# Designing an antibody against a halobacterial output domain

The surface this antibody covers is mostly helical, with a loop carrying leucine, proline and glycine alongside. Glutamates are scattered across it, among histidines, alanines and a few basic side chains. It belongs to a halobacterial output domain-containing protein from Haloferax volcanii.

The target: MEDRSFPDTDTETVRVQFENGPVFRVSKGLSLREIVAHLLTPGLDEELESTLEELHSAAERQAKNGVEPDFTVLLDGVPADFDTTIDSEGLTQIRILKDAD

The starting antibody Fv: VH: EVKLVESGGGLVKPGGSLKLSCAASGFVFSIYEMSWVRQTADKRLEWVASIGLDGNTYYSGSVKGRFTISRDIARNILYLQMSSLRSEDTAMYYCARIGPGRGGADHWGQGTLVTVSS VL: DVVVTQTPLSLPVSLGDQASISCRSSEVKKEKYGNIFFEWYLQKPGQSPKLLIYKASKRAPGVPDRFSGSGSGTDFTLKISRVEAEDLGVYYCFDDDESSLKFGGGTKLEIK

Backbone model:
């Protein structure tokens, strides 16, 4: 179903996609930490859900204790921390990059 | 260490009001959904209300229209405003944190007792 | 209205016994996005409930592997392979489907 009534540009929401997962709309101005929590929804495949759960835990440890993860989060290919907000129009793709083998 | 500490319980007459608080610490409050669950004297558990990450609220049919769940993210406090109280609302009220991805109530407070009696 | 019926109400055991607790929902629980949202909790005397099993079969962190959850449709089961003294208390199931959100009535696991 196409949602023709849904605004294409919306200063109140932005679109995000984690890896090859579904595209979500989330409130504009949420931190990456908050966005990760919103992306943990029913219907994710098991591997994506597991990775997002790992991200959720890592974001929490960073906020509480300043412990940085052993991976890098990329927003459209650019490294970002968990306090980064997503405000850009268009789709922002979130990926993780684990240390090289 | 995750801690949830409920307060605000007490004795109140039918038709009265009471506001419960749950002080949360040891976790990032804004990235967890929260719930209130109550336990009556016969040990039966009842889900009461939940508040989601986006601030959407959900209520059991037995309390809808009478209770309001809310939160203060900056202070790490979950609230339950109770109004039009009835004797069947008498229970121990627990604050609970909900695991990510609907992972169940993974931490509970010790509870606060609400007694509704003439 | 969804009703969740938990049996038995009391389950006397000897230490080391296997134990099995059942919950039946009045509505068929179908997988939603690959998950069945059904949970089990243990409440020991004088304590708050603690999560044992979520999503029907996943153990919460720190829960020993002698606890297992299973089920689909209307019937859900918690099994304890070898009961230890620390397992005594009241067990509750919870139908965490958005159309339900109902606890079972509880099962007291106690020494014969």
């Amino acid at each position: 179903m196409e949602d023709r009534s849904f605004p294409d540009t919306d200063t109140e929401t932005v679109r995000v996609q984690f890896e090859n997962g579904p595209v979500f709309r989330v409130s504009k101005g949420l931190s990456l930490r908050e966005i990760v929590a919103h992306l943990l929804t029913p219907g994710l495949d098991e591997e994506l859900e597991s990775t997002l759960e790992e991200l959720h835990s890592a974001a929490e440890r960073q906020a509480k204790n300043g412990v940085e993860p052993d991976f890098t989060v990329l927003l459209d290919g650019v490294p970002a921390d968990f306090d980064t907000t997503i405000d850009s129009e268009g789709l922002t793709q979130i990926r993780i990059l684990k240390d090289a083998d | 260490e995750v801690k949830l500490v409920e307060s605000g319980g007490g004795l109140v007459k039918p038709g009265g009001s009471l506001k419960l608080s749950c002080a949360a610490s040891g976790f990032v409050f804004s990235i967890y959904e929260m719930s209130w669950v109550r336990q009556t004297a016969d040990k039966r558990l009842e889900w009461v209300a939940s508040i989601g990450l986006d601030g959407n609220t959900y209520y059991s049919g037995s309390v809808k229209g009478r209770f309001t769940i809310s939160r203060d993210i900056a202070r790490n406090i979950l609230y339950l405003q109770m109004s039009s109280l009835r004797s069947e609302d008498t229970a121990m009220y627990y604050c609970a944190r909900i695991g990510p991805g609907r992972g169940g109530a993974d931490h509970w407070g010790q509870g606060t007792l609400v007694t509704v009696s003439s | 209205d969804v009703v969740v019926t938990q049996t038995p109400l009391s389950l006397p055991v000897s230490l080391g016994d296997q134990a099995s607790i059942s919950c039946r929902s009045s509505e068929v629980k179908k997988e939603k996005y690959g998950n069945i949202f059904f949970e089990w909790y243990l409440q020991k005397p004088g304590q708050s409930p603690k999560l044992l099993i979520y999503k029907a079969s996943k153990r919460a962190p720190g829960v020993p592997d002698r606890f297992s959850g299973s089920g689909s449709g209307t019937d859900f089961t918690l099994k304890i392979s070898r009961v230890e003294a620390e397992d005594l208390g009241v067990y509750y199931c919870f139908d965490d489907d958005e159309s339900s959100l109902k606890f079972g009535g509880g099962t007291k696991l106690e020494i014969k």

Antibody residues are marked VH or VL and numbered sequentially along each chain; unmarked residues belong to the target. Every structure and binding outcome here is a prediction from modeled complexes, not a measurement.

At the start, VH CDR-H1 lies against R33, E34, A37, H56, E60 and K64, while CDR-H2 meets A37 and H38. VH P100 rests on H56, VL Y33 and VL F37 cover P42, and VL K55 forms a salt bridge with E49. Each design adds a mutation to the template, meaning the best design so far.

## 1. VL K30→E

Is the VL K30→E design predicted to bind more tightly than the template? Yes, more tightly, and it becomes the template.

Neither lysine nor glutamate makes a steady target contact from this CDR-L1 position, so the contacts do not explain the gain. An indirect effect on the loop is possible.

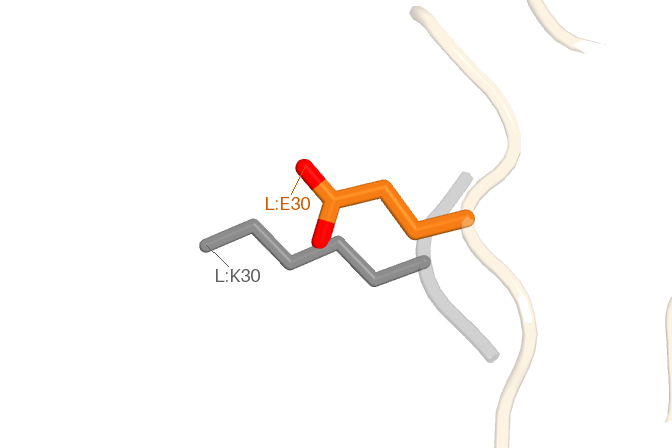
VL K30→E, with no target residue near enough to draw; close-ups show the old side chain in gray, the new in orange and target residues in blue. Throughout, dashed lines are the polar contacts of just the one model drawn; the text follows the consensus of the predictions, so the two can differ.

## 2. VH I31→N

Suppose we introduce VH I31→N. What happens to predicted binding? It decreases sharply.

The isoleucine nestles among R33, E34, A37, H56 and E60, and its backbone hydrogen-bonds to H56. With asparagine, the antibody cannot be placed reliably. A polar amide is probably a poor substitute for a branched hydrocarbon in this hollow.

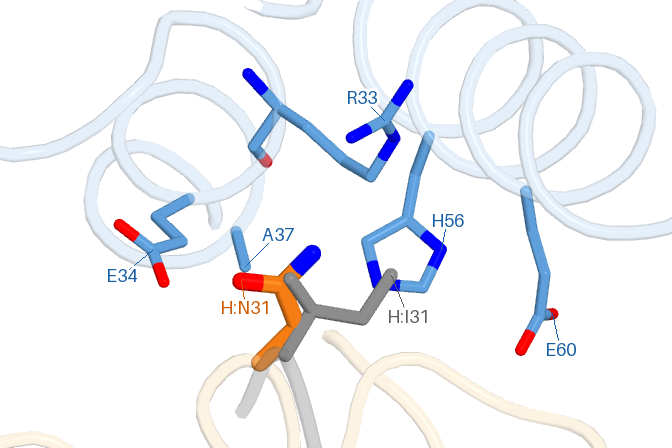
VH I31→N overlaid on the template's pose, with R33, E34, A37, H56 and E60.

## 3. VH Y32→F

Is VH Y32→F harmful or helpful? Harmful, according to the prediction.

Phenylalanine still lies against H56 and E60, but lacks the hydroxyl that lets tyrosine hydrogen-bond to E60. The backbone bond from VH G26 to K64 also disappears. The ring alone appears to do only part of the job.

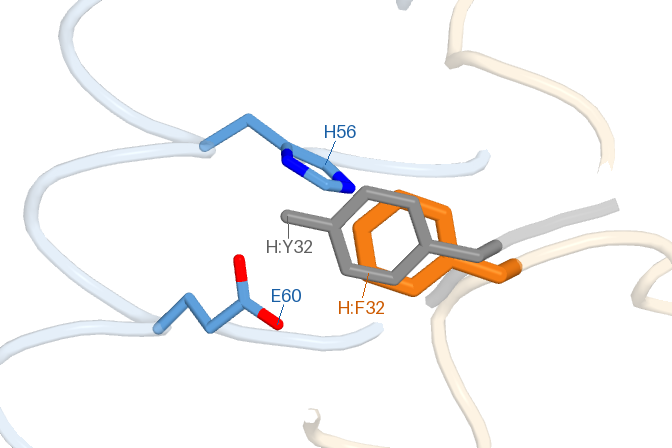
VH Y32→F beside H56 and E60.

## 4. VH G101→N

Does the VH G101→N design hold the target more tightly? In the model, yes, and the mutation joins VL K30→E in the template.

Glycine only grazes L40 from CDR-H3. Asparagine settles against it and hydrogen-bonds to E49, a natural partner for an amide. The pose shifts and VL K55 loses its salt bridge to E49, so the new contacts, or the adjusted fit, seem to more than repay that loss.

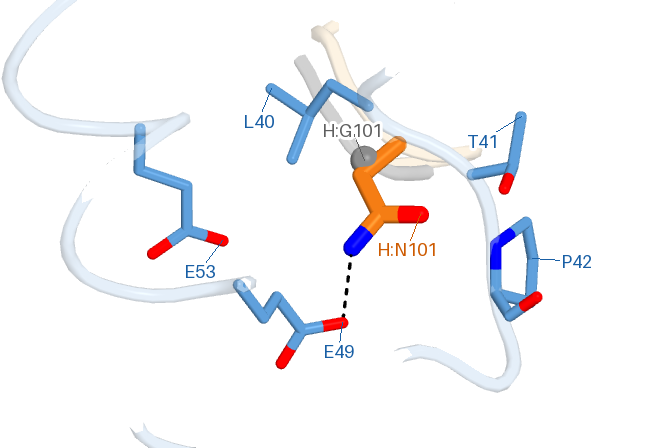
VH G101→N with L40, T41, P42, E49 and E53.

## 5. VH V28→R

True or false: VH V28→R weakens predicted binding. True, and by a wide margin.

Valine sits against R33 and E60, with a backbone hydrogen bond to E60. Arginine might seem suited to that glutamate, yet no dependable complex emerges. Its length, or its charge so close to R33, may be the obstacle.

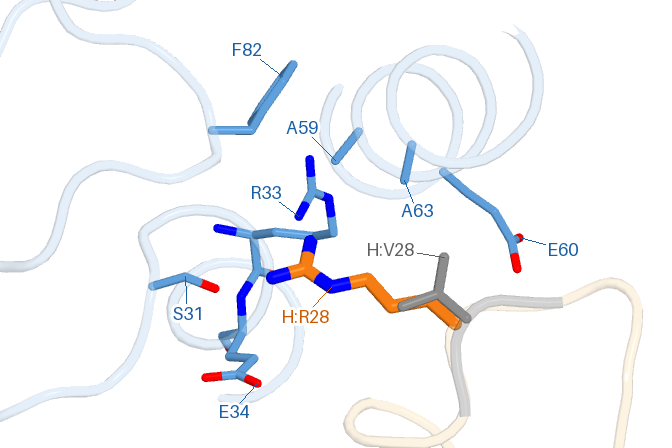
VH V28→R overlaid on the template's pose, with target residues including R33, E34, E60 and A63.

## 6. VH Y32→E

Does the VH Y32→E design bind more tightly than the template? No, it is predicted to bind far less tightly.

The model finds no convincing placement. Glutamate removes the ring that covers H56 and puts a negative charge where tyrosine hydrogen-bonds to E60. Read with the phenylalanine result, this suggests that both ring and hydroxyl count.

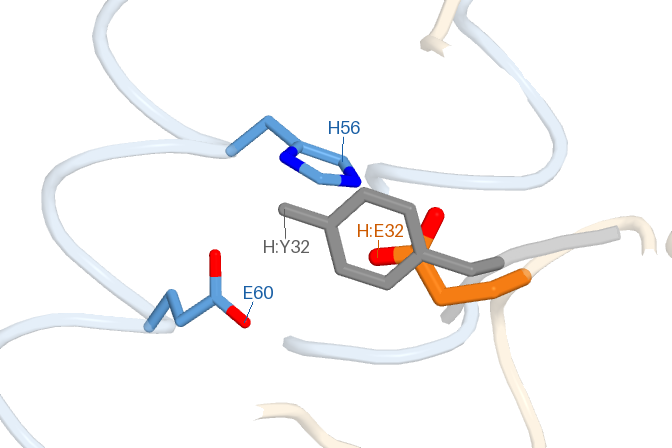
VH Y32→E overlaid on the template's pose, with H56 and E60.

## 7. VL N35→Y

What happens to predicted binding if we introduce VL N35→Y? It stays about the same, and the template keeps its asparagine.

That CDR-L1 asparagine has no lasting target contact, whereas tyrosine reaches P42 and hydrogen-bonds to E49. VH N101 also gains contact with P42 and a hydrogen bond to E53, but VH G26 loses its bond to K64. Gains at one end of the interface may be offset at the other.

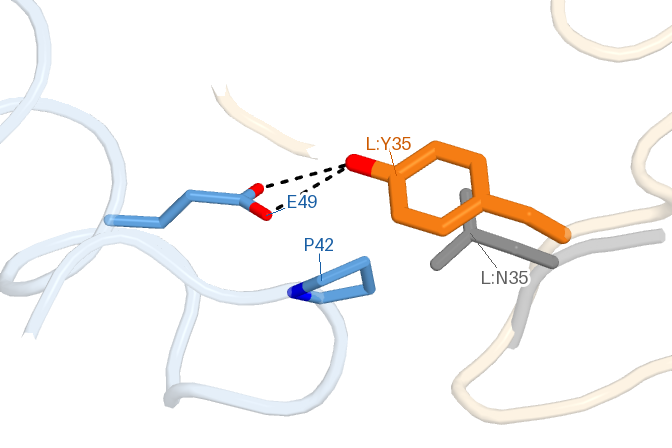
VL N35→Y beside P42 and E49.

## 8. VH G103→K

Does VH G103→K help or harm? It is predicted to harm considerably.

This CDR-H3 glycine makes no steady contact, and with lysine the docking becomes uncertain, despite the acidic E53 nearby. No lost side-chain contact explains this. The loop may need glycine's flexibility or small size.

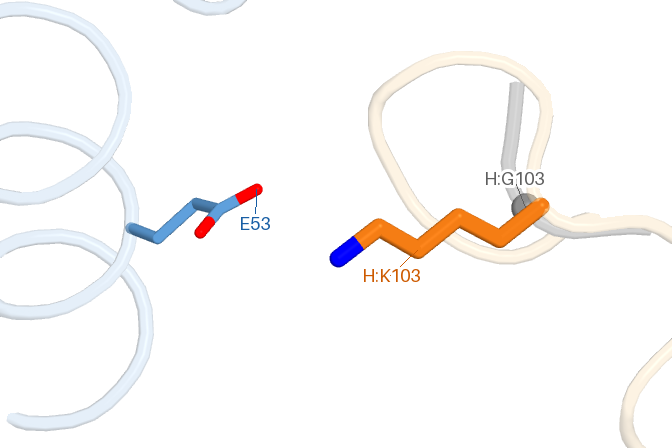
VH G103→K overlaid on the template's pose, with E53.

## 9. VH D54→N

Is the hold on the target any firmer with VH D54→N? Seemingly not; the modeled grip loosens greatly.

Aspartate only brushes H38 from CDR-H2, yet the similarly shaped asparagine leaves no trustworthy pose. So faint a contact hardly explains the result. The carboxylate may support the loop's shape or interact favorably with the histidine.

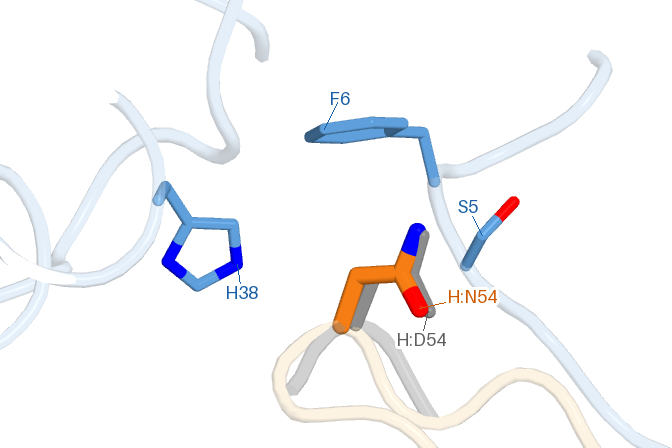
VH D54→N overlaid on the template's pose, with S5, F6 and H38.

## 10. VH I31→L

True or false: VH I31→L makes a weaker binder. True in the prediction, and much weaker.

The pose shifts, and leucine merely skims R25, giving up isoleucine's contacts with R33, E34, A37 and H56. The two side chains are isomers that branch at different carbons, so this site appears to read shape as well as hydrophobicity.

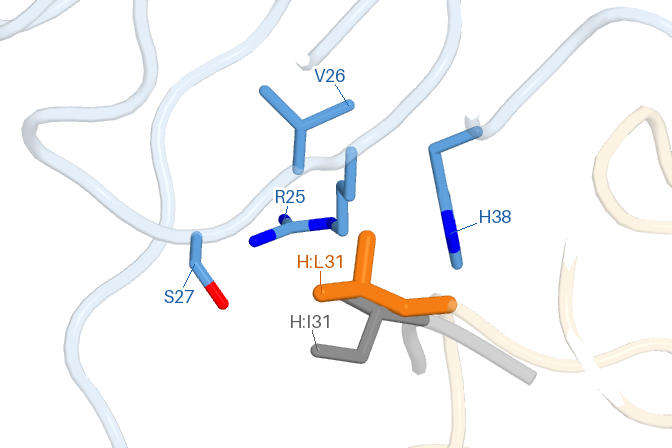
VH I31→L, with the old binder overlaid on the new pose, near R25, V26, S27 and H38.

## 11. VH D54→R

Does VH D54→R give tighter predicted binding than the template? No, far looser.

Aspartate's light touch on H38 gives way to a complex the model cannot settle. Arginine reverses the charge and adds bulk. Since neutral asparagine also fares badly, losing the aspartate may be the shared problem.

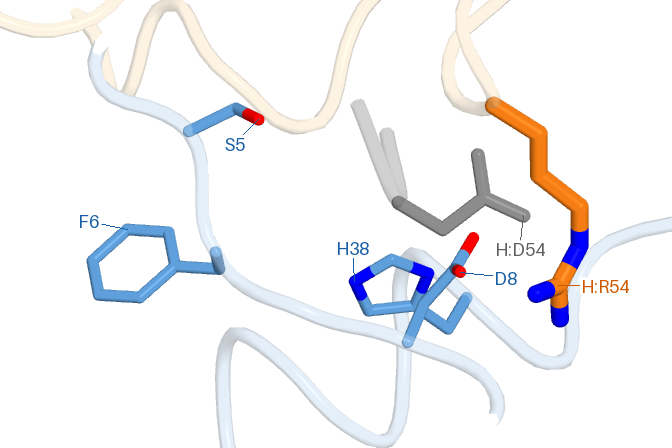
VH D54→R with S5, F6, D8 and H38.

## 12. VH L53→V

Now take VH L53→V. Which way does predicted binding move? It falls steeply.

Leucine leans on A37 and H38 from CDR-H2, while valine yields no reliable arrangement. Shorter and branched nearer the backbone, valine probably cannot cover the same patch of helix.

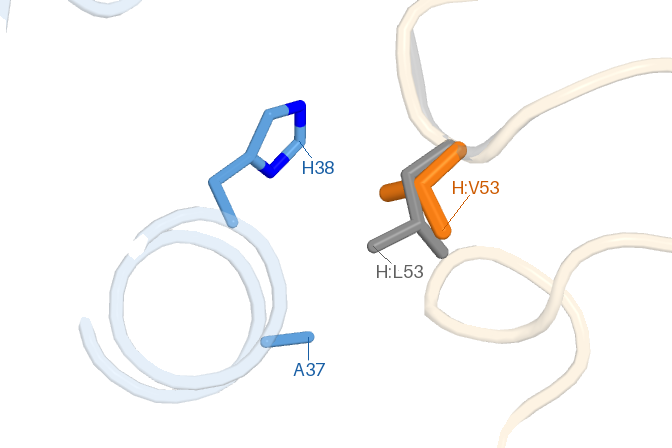
VH L53→V overlaid on the template's pose, with A37 and H38.

## 13. VH F27→H

Is VH F27→H helpful or harmful? Very harmful, the model suggests.

Phenylalanine has only glancing contact with E60 and K64, but with histidine the antibody's position becomes unclear. This residue commonly tucks into the VH domain and braces CDR-H1. A smaller, polar ring may unsettle the neighbors that engage the target.

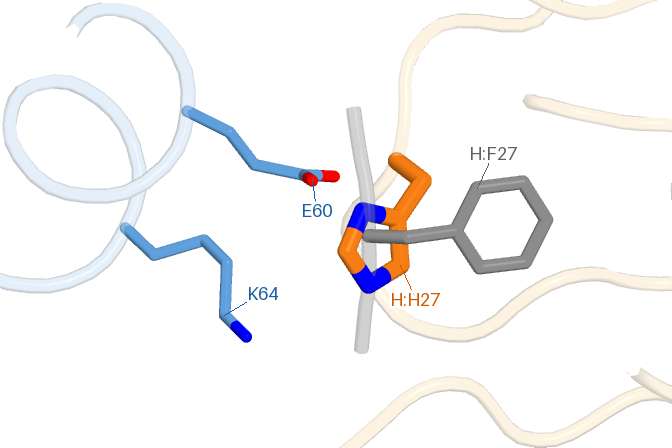
VH F27→H overlaid on the template's pose, with E60 and K64.

## 14. VH I31→Q

Does the VH I31→Q design cling more tightly? Apparently not; its predicted grip is much looser.

No credible pose replaces isoleucine's fit among R33, E34, A37 and H56. Glutamine reaches farther than asparagine but is still polar. Along with leucine, these amides point to a need for isoleucine's particular nonpolar shape.

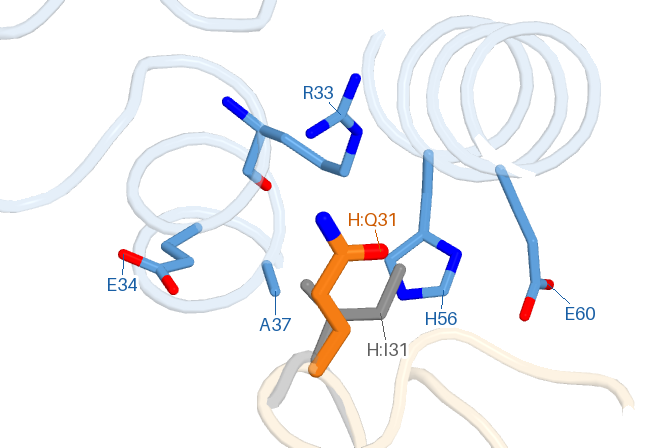
VH I31→Q overlaid on the template's pose, with R33, E34, A37, H56 and E60.

## 15. VH N101→Y

True or false: VH N101→Y lowers the expected affinity. True, it drops a long way.

Asparagine rests against L40 and hydrogen-bonds to E49. Tyrosine can donate a hydrogen bond too, but the model cannot dock this design with confidence. The ring is probably too large for the space between the target's loop and helix.

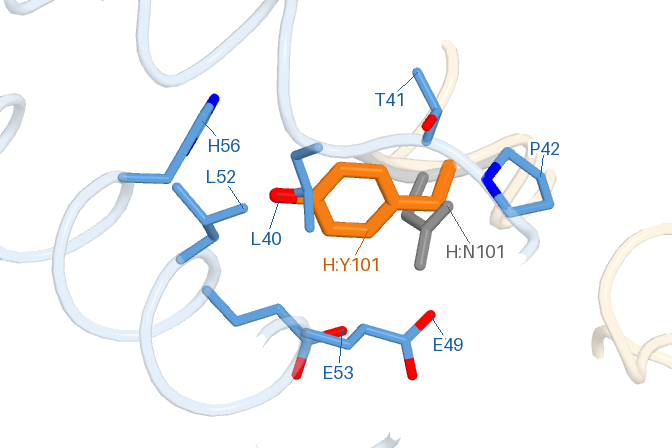
VH N101→Y overlaid on the template's pose, with L40, T41, P42, E49, L52, E53 and H56.

## 16. VH N101→L

Is the VH N101→L design a tighter binder than the template? No, it is predicted to bind less tightly, though the drop is milder than with tyrosine.

Leucine touches L40, T41, P42, E49 and E53, but cannot make asparagine's hydrogen bond to E49. It seems to fit the space while offering the glutamates no polar partner, a cost that broader contact does not cover.

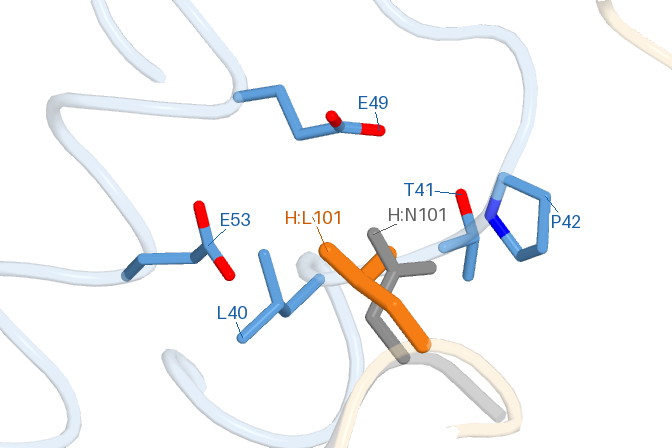
VH N101→L with L40, T41, P42, E49 and E53.

## 17. VH F27→R

If we introduce VH F27→R, what becomes of predicted binding? It decreases markedly.

Phenylalanine lies at the fringe of E60 and K64, and arginine leaves the complex poorly defined. As with histidine, the likely cost is the loss of a hydrophobic support for CDR-H1.

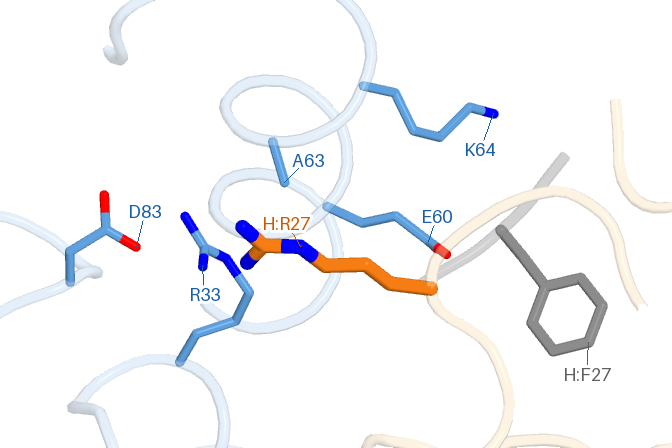
VH F27→R overlaid on the template's pose, with R33, E60, A63, K64 and D83.

## 18. VH D54→P

Would VH D54→P do harm or good? Substantial harm, by this prediction.

Proline makes fuller contact with H38 than aspartate does, so the contacts do not account for the decline. It restricts the backbone and, like asparagine and arginine, removes the carboxylate, which again looks important.

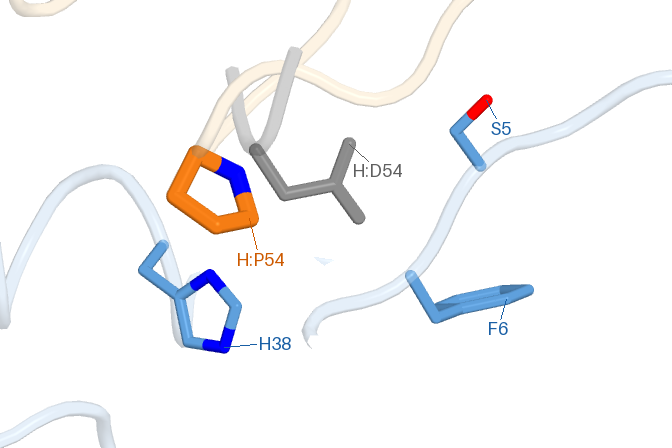
VH D54→P with S5, F6 and H38.

## What this target wants

The best design is design 4, carrying VL K30→E and VH G101→N. It is predicted to bind far better than the starting antibody, with moderate confidence in the modeled interface.

Its sequences: VH: EVKLVESGGGLVKPGGSLKLSCAASGFVFSIYEMSWVRQTADKRLEWVASIGLDGNTYYSGSVKGRFTISRDIARNILYLQMSSLRSEDTAMYYCARIGPNRGGADHWGQGTLVTVSS VL: DVVVTQTPLSLPVSLGDQASISCRSSEVKEEKYGNIFFEWYLQKPGQSPKLLIYKASKRAPGVPDRFSGSGSGTDFTLKISRVEAEDLGVYYCFDDDESSLKFGGGTKLEIK

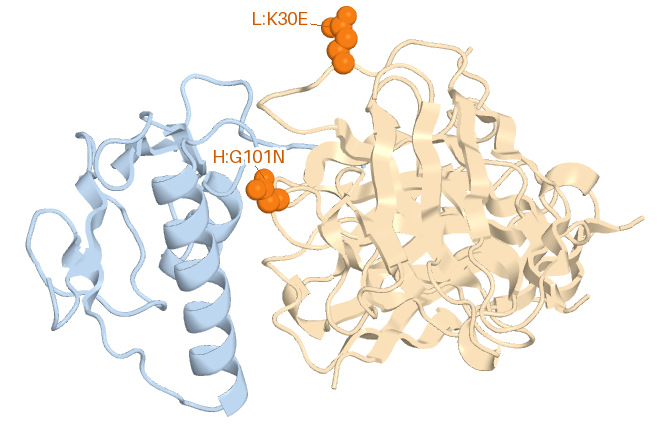
The final complex, with the target in pale blue, the antibody in pale orange and the side chains changed from the start as orange spheres.

On the helices, the predictions favor a closely fitted CDR-H1. They prefer isoleucine at VH 31, among R33, E34, A37 and H56, and tyrosine at VH 32, with its ring on H56 and its hydroxyl toward E60. Compact VH V28 suits the spot by R33 and E60, and VH L53 supplies nonpolar reach to A37 and H38. Hydrogen bonds from VH S30 to E34 and from the VH G26 backbone to K64, plus VH P100 against H56, round out this region, though no design tests those residues.

Near the target's loop, the predictions favor a modest hydrogen-bond donor at VH 101, where asparagine meets L40 and E49. VH R102, VL Y33 and VL F37, also untested, cover P42. Glutamate is preferred to lysine at VL 30, for reasons the contacts leave open.

The predictions argue against replacing VH F27, VH D54 or VH G103, however little they touch the target. They also disfavor a bulky ring at VH 101, and even conservative swaps at VH 31, 32 and 53. Acidic as the target is, every lysine or arginine introduced here lowers predicted binding sharply, so local shape and hydrogen bonding look like better guides than overall charge.